Biochemist: The target is translation initiation factor IF-3: MANFQNPQQDKNRKNDKQNSDIVNEKIHFKEVLVIGPNGESLGKMNRFAALKKAEEYDLDLLCVAPNANPPVCKIINYGKYRFEAQKKAKEAKKNQKIIEIKEIQLTPQIGEHDIQTKVKAAIRFLQDGNKIKVGVRFRGRQLTHVEVGEDVLNKFIDYVKDYSVIEKAPSLDGKWLTCTLASKIKK

The starting minibinder is: DPDDEADRAFVRRALALAGPDAPVSVDDFYDGDDLFAAINDRETNELYLFRRRRRGNVVELIWPPQ

In silico complex, binder last:
């Protein structure tokens, strides 16, 4: 469809996801908080004043926190920012190309034999450089005794502690108590 | 790059300094090596913007002004 006449955004660019960036004239918020090129606050101002301020630096205005109130914008060289963001994403993808998140499911009533089986699998995943998402699923009345699942999860974490670092601490969301463990193995 | 614990520690310190008793929204973003956290108190709509400079664990309040 857009195959022949978009020279500013070369169609062989794999940064189509960067099209979600809210930069310069794409900023439609009436009031924004502006961060200067050196990270200092320039204060709240309307959209037009913010754009004028960026122009005074001969730079661009990028919305870095569109969901904040007021939205936060930064005065920055957008071309350089986009290039560096692509480079960092490529490096992170390369460094994580063998890193997968392996899911391990437990129950509050899991027996020790079954825990050890899952621990052995988790250790193998961690030794391969992968991350583990460990979840305890509660059913029915088990939600009135979340501490049983917490004990199970903490025991599991302790069994794998020599191979892992907690990336996301245990938290209960709905019927799942989950945490994320990263491998101690560096690349 | 597993520097995520340092980033989480920064956000926790920023939340403590912002001091809201209510639910908040948090947006974080990098600017070069600096990490920013924009924290909105969802009840008051107050915005707090914090920065952690590279290599430091000093949390700097950027907004509102002192």
């Amino acid at each position: 469809m857009a195959n022949f006449q978009n020279p500013q955004q070369d169609k062989n660019r794999k940064n189509d996801k960067q099209n979600s960036d809210i930069v310069n004239e794409k900023i439609h918020f009436k009031e924004v908080l502006v961060i200067g090129p050196n990270g200092e606050s320039l204060g709240k101002m309307n959209r037009f004043a913010a754009l004028k301020k960026a122009e005074e630096y001969d730079l661009d205005l990028l919305c870095v926190a569109p969901n904040a109130n007021p939205p936060v914008c930064k005065i920055i060289n957008y071309g350089k920012y986009r290039f560096e963001a692509q480079k960092k994403a490529k490096e992170a993808k390369k460094n994580q190309k063998i890193i997968e998140i392996k899911e391990i499911q437990l129950t509050p009533q899991i027996g020790e034999h079954d825990i050890q089986t899952k621990v052995k699998a988790a250790i193998r995943f961690l030794q391969d450089g992968n991350k583990i998402k460990v979840g305890v699923r509660f059913r029915g009345r088990q939600l009135t005794h979340v501490e049983v699942g917490e004990d199970v999860l903490n025991k599991f974490i302790d069994y794998v502690k020599d191979y892992s670092v907690i990336e996301k601490a245990p938290s209960l969301d709905g019927k799942w108590l989950t945490c994320t463990l990263a491998s101690k193995i560096k690349k | 790059d597993p520097d995520d614990e340092a980033d989480r520690a920064f956000v926790r310190r920023a939340l403590a300094l912002a001091g809201p008793d209510a639910p908040v929204s948090v947006d974080d973003f990098y600017d070069g090596d600096d990490l920013f956290a924009a924290i909105n108190d969802r009840e008051t709509n107050e915005l707090y913007l914090f920065r952690r400079r590279r290599r430091g664990n000093v949390v700097e309040l950027i907004w509102p002004p002192q």

Structural biologist: All structures and binding outcomes here are computed predictions, not measurements.

Biochemist: Binder Asp27 rests against target Ala65, while binder Arg42 has no steady contact. Would a mutant with Asp27 to Asn and Arg42 to Glu be preferred over the start?

Structural biologist: No, the start is predicted to bind better and stays the current lead. The mutant has no reliable pose. Asp27's charge may matter, but either edit could be responsible.

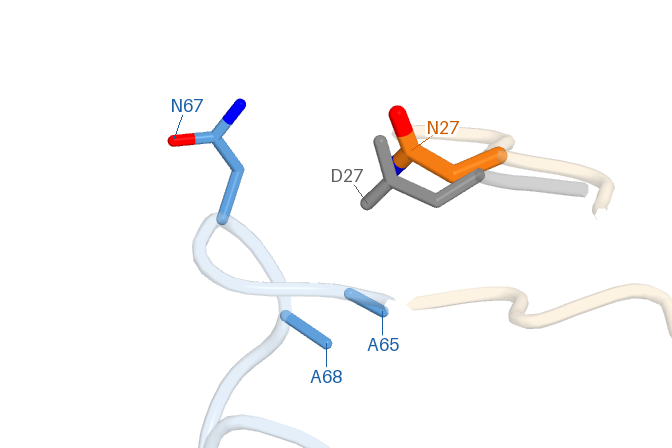
Asp27 to Asn on the earlier pose near target Ala65 and Asn67, with the old side chain gray, the new orange and target residues blue. Only one of the repeated predictions is pictured each time, with dashes for its possible hydrogen bonds; the text goes by what most predictions agree on, which may be fewer bonds.

Biochemist: Binder Phe29 touches target Ile35 and Val64, Phe36 touches Ile35, and Asn45 grazes Asn69. Does combining Phe29 to Tyr, Phe36 to Met and Asn45 to Gln enhance binding?

Structural biologist: No, predicted binding falls sharply, with no dependable pose. Adding a hydroxyl to one ring and removing another may disturb a hydrophobic patch.

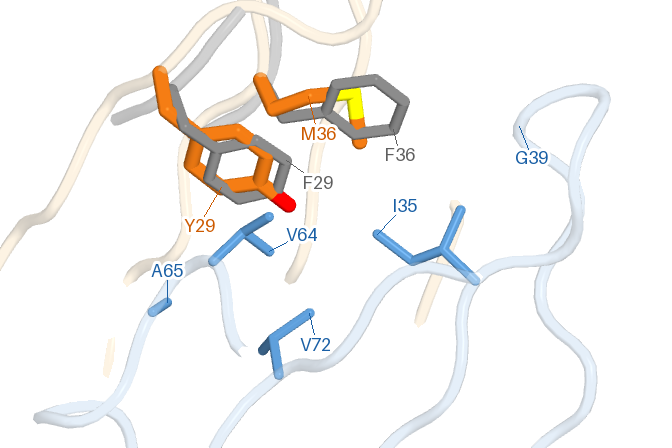
Phe29 to Tyr and Phe36 to Met on the earlier pose, near target Ile35 and Val64.

Biochemist: Phe29 to Gln, Ala38 to Phe and Leu49 to Phe: good idea or bad? Phe29 and Leu49 both meet target Ile35, while Ala38 brushes target Ala65, Ala68 and Val72.

Structural biologist: Bad idea; modelled binding drops steeply, and the placement is uncertain. Glutamine gives up hydrophobic surface, and the new rings might crowd the interface.

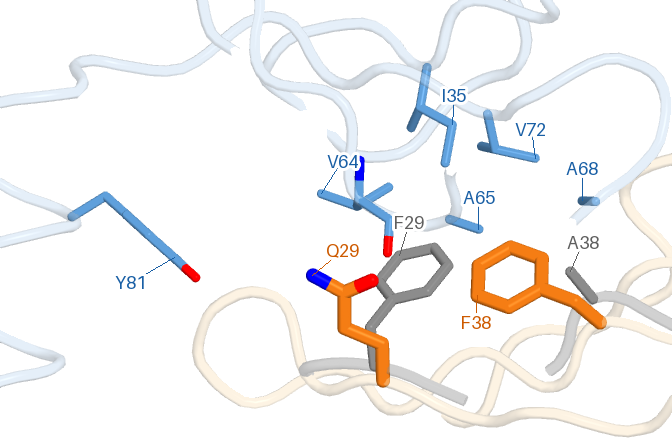
Phe29 to Gln and Ala38 to Phe on the earlier pose, near target Val64 and Ala65.

Biochemist: Binder Arg8 has no regular partner, and Ile62 lies against target Ser41. Is binding preserved, improved or reduced after Arg8 to Glu and Ile62 to Leu?

Structural biologist: Reduced, in the prediction. No trustworthy pose emerges, so contacts cannot tell us whether charge reversal or altered branching matters.

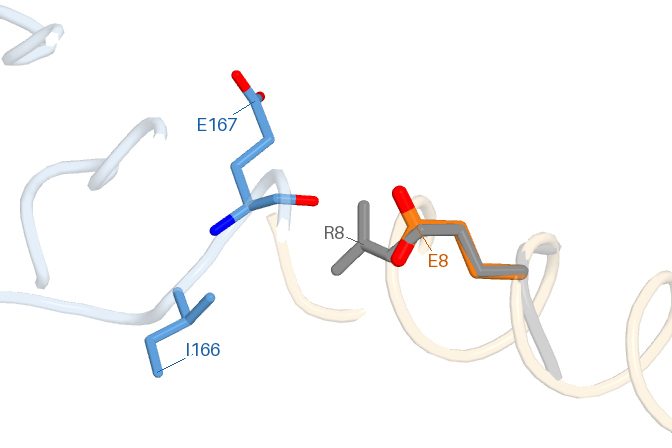
Arg8 to Glu on the earlier pose, near target Ile166 and Glu167.

Biochemist: Binder Phe36 meets target Ile35, Arg42 is free, and Trp63 covers target Leu33, Gly43 and Lys44. Would Phe36 to Trp, Arg42 to Glu and Trp63 to Tyr be preferred?

Structural biologist: Yes, this mutant is predicted to bind better and becomes the current lead. Trp36 spans target Ile35 and Gly39, so its larger ring may fill that surface better. Tyr63 keeps Leu33 and Lys44, Glu42 stays free, and binder Asp27 gains a hydrogen bond to target Asn67's backbone, though some other contacts go.

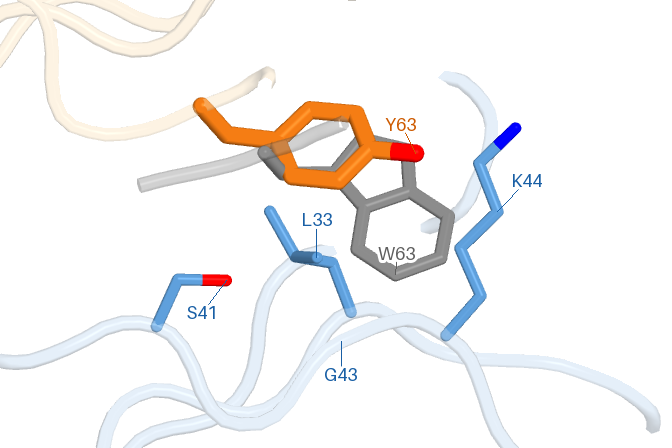
Trp63 to Tyr beside target Leu33 and Lys44.

Biochemist: Binder Gly32's backbone hydrogen-bonds to target Lys88, Leu47 touches target Leu33 and Pro70, and Arg51 bonds to target Gly39's backbone. Do Gly32 to Ala, Leu47 to Met and Arg51 to Leu enhance binding?

Structural biologist: No, computed binding is much weaker, without a clear pose. Leucine cannot supply arginine's side-chain hydrogen bond, and alanine may strain the glycine loop.

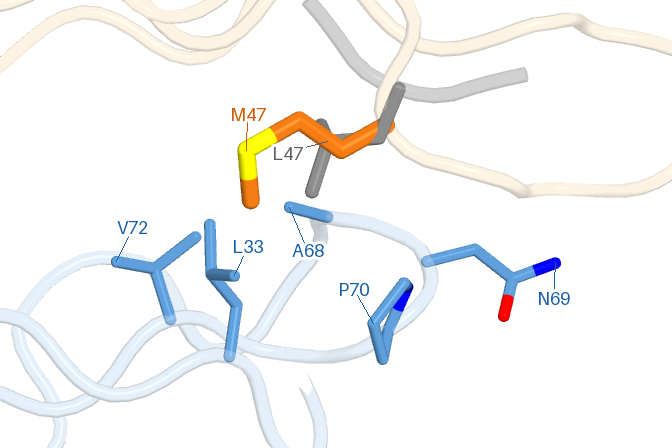
Leu47 to Met on the earlier pose, near target Leu33 and Pro70.

Biochemist: Binder Asp27 touches target Ala65 and bonds to Asn67's backbone; binder Asn40 bonds to target Asn69's backbone. Asp27 to Asn with Asn40 to Gln: good or bad?

Structural biologist: Bad; predicted binding drops. The binder shifts, and Gln40 keeps its bond while Asn27 only skims the target loop. That points tentatively to position 27.

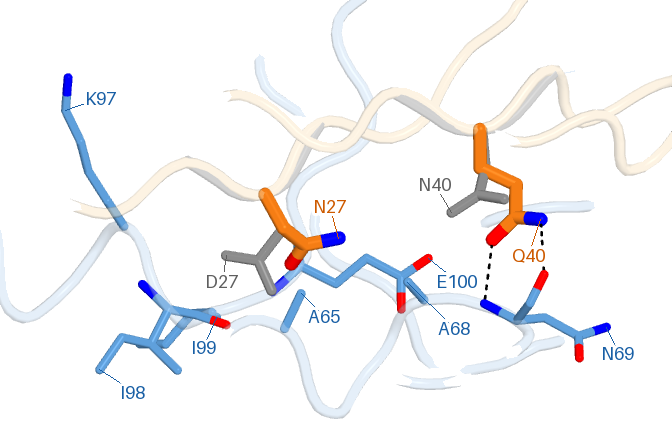
Asp27 to Asn and Asn40 to Gln on the new pose, near target Ala65 and Asn69.

Biochemist: With those same starting contacts, and binder Tyr63 against target Leu33 and Lys44, how does binding fare after Asp27 to Phe, Asn40 to Gln and Tyr63 to Thr?

Structural biologist: It is predicted to be reduced. Gln40 holds its bond, but Phe27 lies on the loop without one, and Thr63 merely grazes target Ser41. The shifted pose also brings binder Asp31 near target Glu84, possibly adding repulsion.

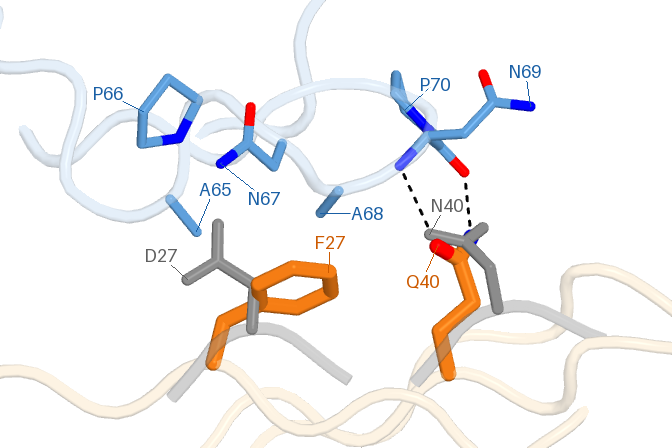
Asp27 to Phe and Asn40 to Gln beside target Ala65, Asn67 and Asn69.

Biochemist: Binder Asp3 lacks a stable contact, Phe29 meets target Val64 and Ala65, and Trp36 covers target Ile35 and Gly39. Would Asp3 to Asn, Phe29 to Leu and Trp36 to Phe be preferred?

Structural biologist: No, the current lead is expected to bind better. Leu29 reaches target Val64, Lys74 and Tyr81, and Phe36 adds Lys74 to the old partners. However, the binder moves and loses Asp27's hydrogen bond, which may outweigh those gains.

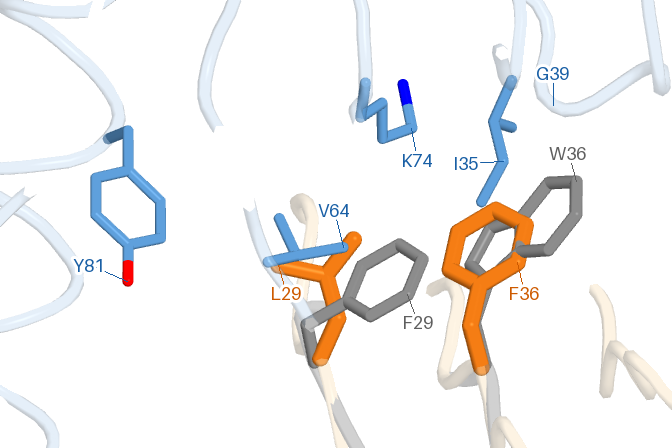
Phe29 to Leu and Trp36 to Phe on the new pose, near target Ile35, Val64 and Lys74.

Biochemist: Binder Ser25 has no lasting contact, and Asn40 bonds to target Asn69. Do Ser25 to Arg and Asn40 to Gln enhance binding?

Structural biologist: Yes, modelled binding improves, and both carry forward. Gln40 keeps its backbone bond, while Arg25 bonds to target Asn67's backbone as binder Asp27 lets go. Arginine's reach may help, and the earlier losses with Gln40 may reflect its companion edits.

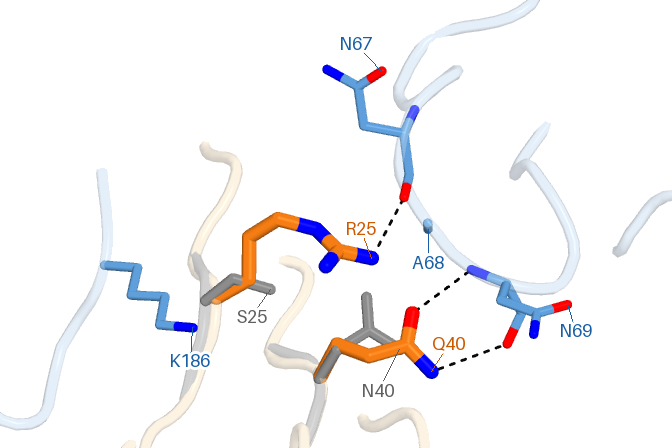
Ser25 to Arg and Asn40 to Gln on the new pose, near target Asn67 and Asn69.

Biochemist: Binder Asp27 now skims the target's Asn67 loop, Arg51 bonds to target Asn38's backbone, and Ile62 brushes target Ile35 and Gly39 through Ser41. Asp27 to Ile, Arg51 to Gln and Ile62 to Phe: good or bad?

Structural biologist: Bad; predicted binding falls a long way, with no settled pose. Glutamine may be too short for arginine's bond, and isoleucine may suit the polar loop poorly.

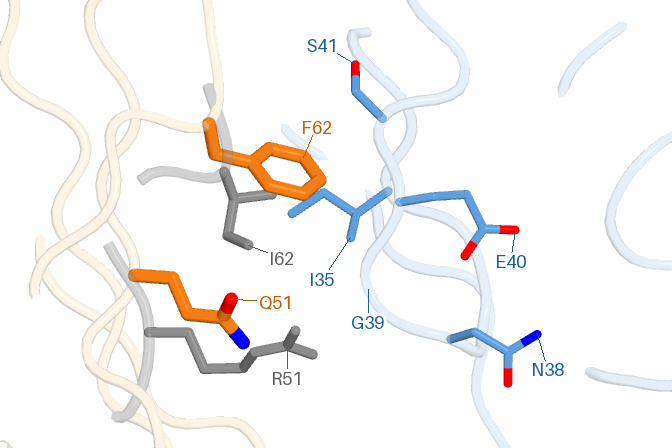
Ile62 to Phe and Arg51 to Gln beside target Asn38, Gly39 and Ser41.

Biochemist: Binder Asp4 grazes target Asn95, Arg25 bonds to target Asn67, and Tyr63 touches target Leu33. Is binding preserved, improved or reduced after Asp4 to Gln, Arg25 to Asp and Tyr63 to His?

Structural biologist: Improved, by prediction, so this becomes the current lead. His63 keeps Leu33 and hydrogen-bonds to target Ser41, Asp25 forms a salt bridge with target Lys102, and Gln4 brushes target Glu100. In the shifted pose, the binder's helix also meets target Ile99, Ile101 and Glu103. Any of these could contribute.

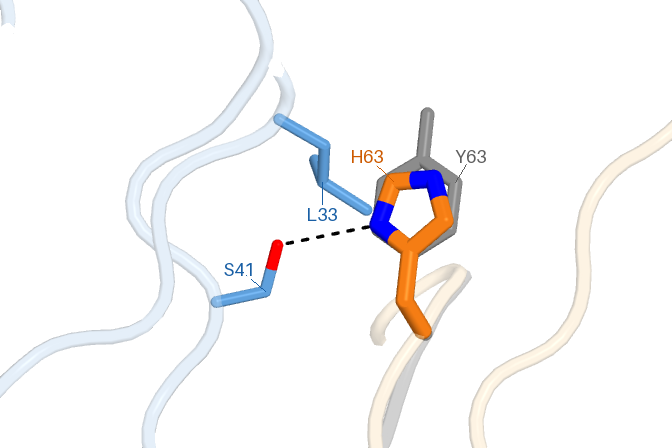
Tyr63 to His on the new pose, near target Leu33 and Ser41.

Biochemist: Binder Asp25 has that salt bridge, and Leu49 touches target Leu33, Ile35 and Val72. Would Asp25 to Arg with Leu49 to Ile be preferred?

Structural biologist: Yes, it is predicted to bind better, and both edits stay. The binder shifts again: Arg25 has no steady partner, Ile49 keeps only Val72, and those helix contacts disappear. These losses don't explain the gain, though beta-branched isoleucine may suit its strand.

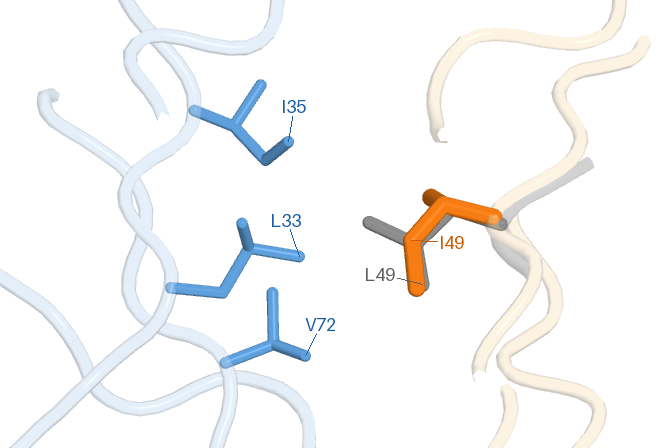
Leu49 to Ile beside target Leu33, Ile35 and Val72.

Biochemist: Binder Asp27 now touches target Ala65 and bonds to Asn67's backbone and side chain. Binder Asp33 grazes target Lys88, and Ala38 grazes Ala65. Do Asp27 to Asn, Asp33 to Asn and Ala38 to Ile enhance binding?

Structural biologist: No, they reduce computed binding. The pose moves, Ile38 meets target Val64, Ala65 and Val72, and Asn33 is free. Asn27 keeps the side-chain bond but loses the backbone one, which the extra packing may not repay.

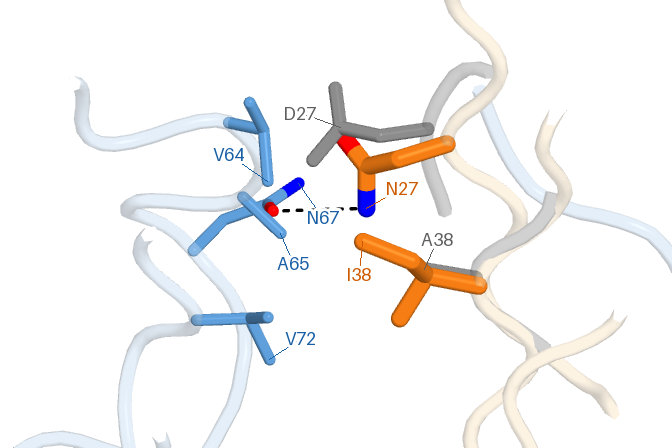
Asp27 to Asn and Ala38 to Ile on the new pose, near target Ala65, Asn67 and Val72.

Biochemist: Binder Asp27 and Gln40 hold target Asn67 and Asn69, while binder Ile62 makes only glancing contact. Asp27 to Gly, Gln40 to Ala and Ile62 to Gln: good or bad?

Structural biologist: Bad; expected affinity plunges. Gly27 just brushes target Ala65, Ala40 loses contact, and Gln62 skims target Gly39 and Ser41. Removing both polar anchors probably loosens the grip on the loop.

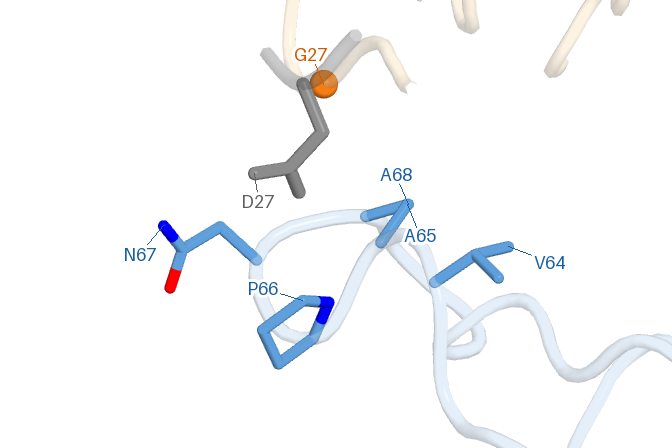
Asp27 to Gly beside target Ala65 and Asn67.

Biochemist: With binder Asp27 holding target Asn67 and Ile62 skimming the target's Gly39 loop, is binding preserved after Asp27 to Glu and Ile62 to Thr?

Structural biologist: It is reduced in the model. Glu27 keeps the bonds and adds one to target Ala68's backbone, and Thr62 still touches lightly. Binder Val26 loses contact with target Asn67 and Ala68, but the contacts give no clear explanation.

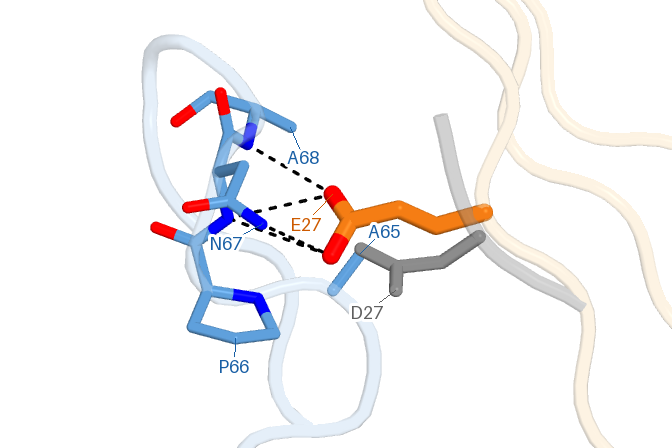
Asp27 to Glu on the new pose, near target Asn67 and Ala68.

Biochemist: Binder Asp27 holds target Asn67, Trp36 covers target Ile35, Gly39 and Lys74, and His63 meets target Leu33 and Ser41. Would Asp27 to Ala, Trp36 to Ile and His63 to Trp be preferred?

Structural biologist: No, the current lead is predicted to bind far better. Ala27 retains only target Ala65, Ile36 hardly reaches Ile35, and Trp63 lies on target Leu33 and Lys44 without the Ser41 bond. Lost hydrogen bonds and lost packing probably add up.

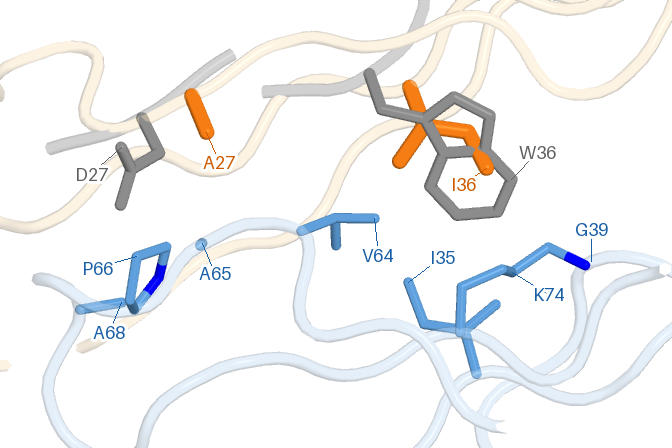
Asp27 to Ala and Trp36 to Ile beside target Ile35, Ala65 and Lys74.

Biochemist: Which design is best overall?

Structural biologist: The one carrying Asp4 to Gln, Ser25 to Arg, Phe36 to Trp, Asn40 to Gln, Arg42 to Glu, Leu49 to Ile and Trp63 to His. It is predicted to bind far better than the start, with a confidently modelled interface.

Its sequence is: DPDQEADRAFVRRALALAGPDAPVRVDDFYDGDDLWAAIQDEETNELYIFRRRRRGNVVELIHPPQ

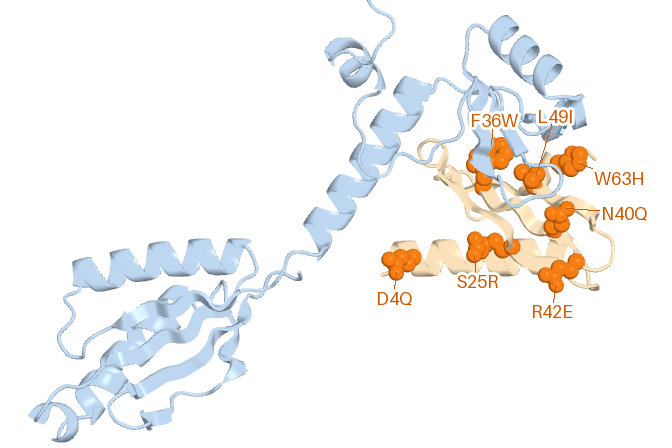
The final complex, with the target pale blue, the binder pale orange and changed side chains as orange spheres.

Biochemist: So what does this target want from a binder?

Structural biologist: The predictions favor a sheet that combines polar anchors with hydrophobic packing. Binder Asp27 and Gln40 hydrogen-bond to target Asn67 and Asn69. Binder Phe29, Trp36 and Ile49 cover target Val64, Ile35 and Val72, respectively. Binder His63 offers a compact polar ring to target Leu33 and Ser41, and binder Asp31 pairs with target Lys74.

They disfavor replacing binder Asp27, even with Asn or Glu, replacing Phe29 or Arg51, and shrinking Trp36. Mutants that enlarge Ala38 or change Ile62 also fare worse. Because the edits come in groups, each single-position preference remains an inference.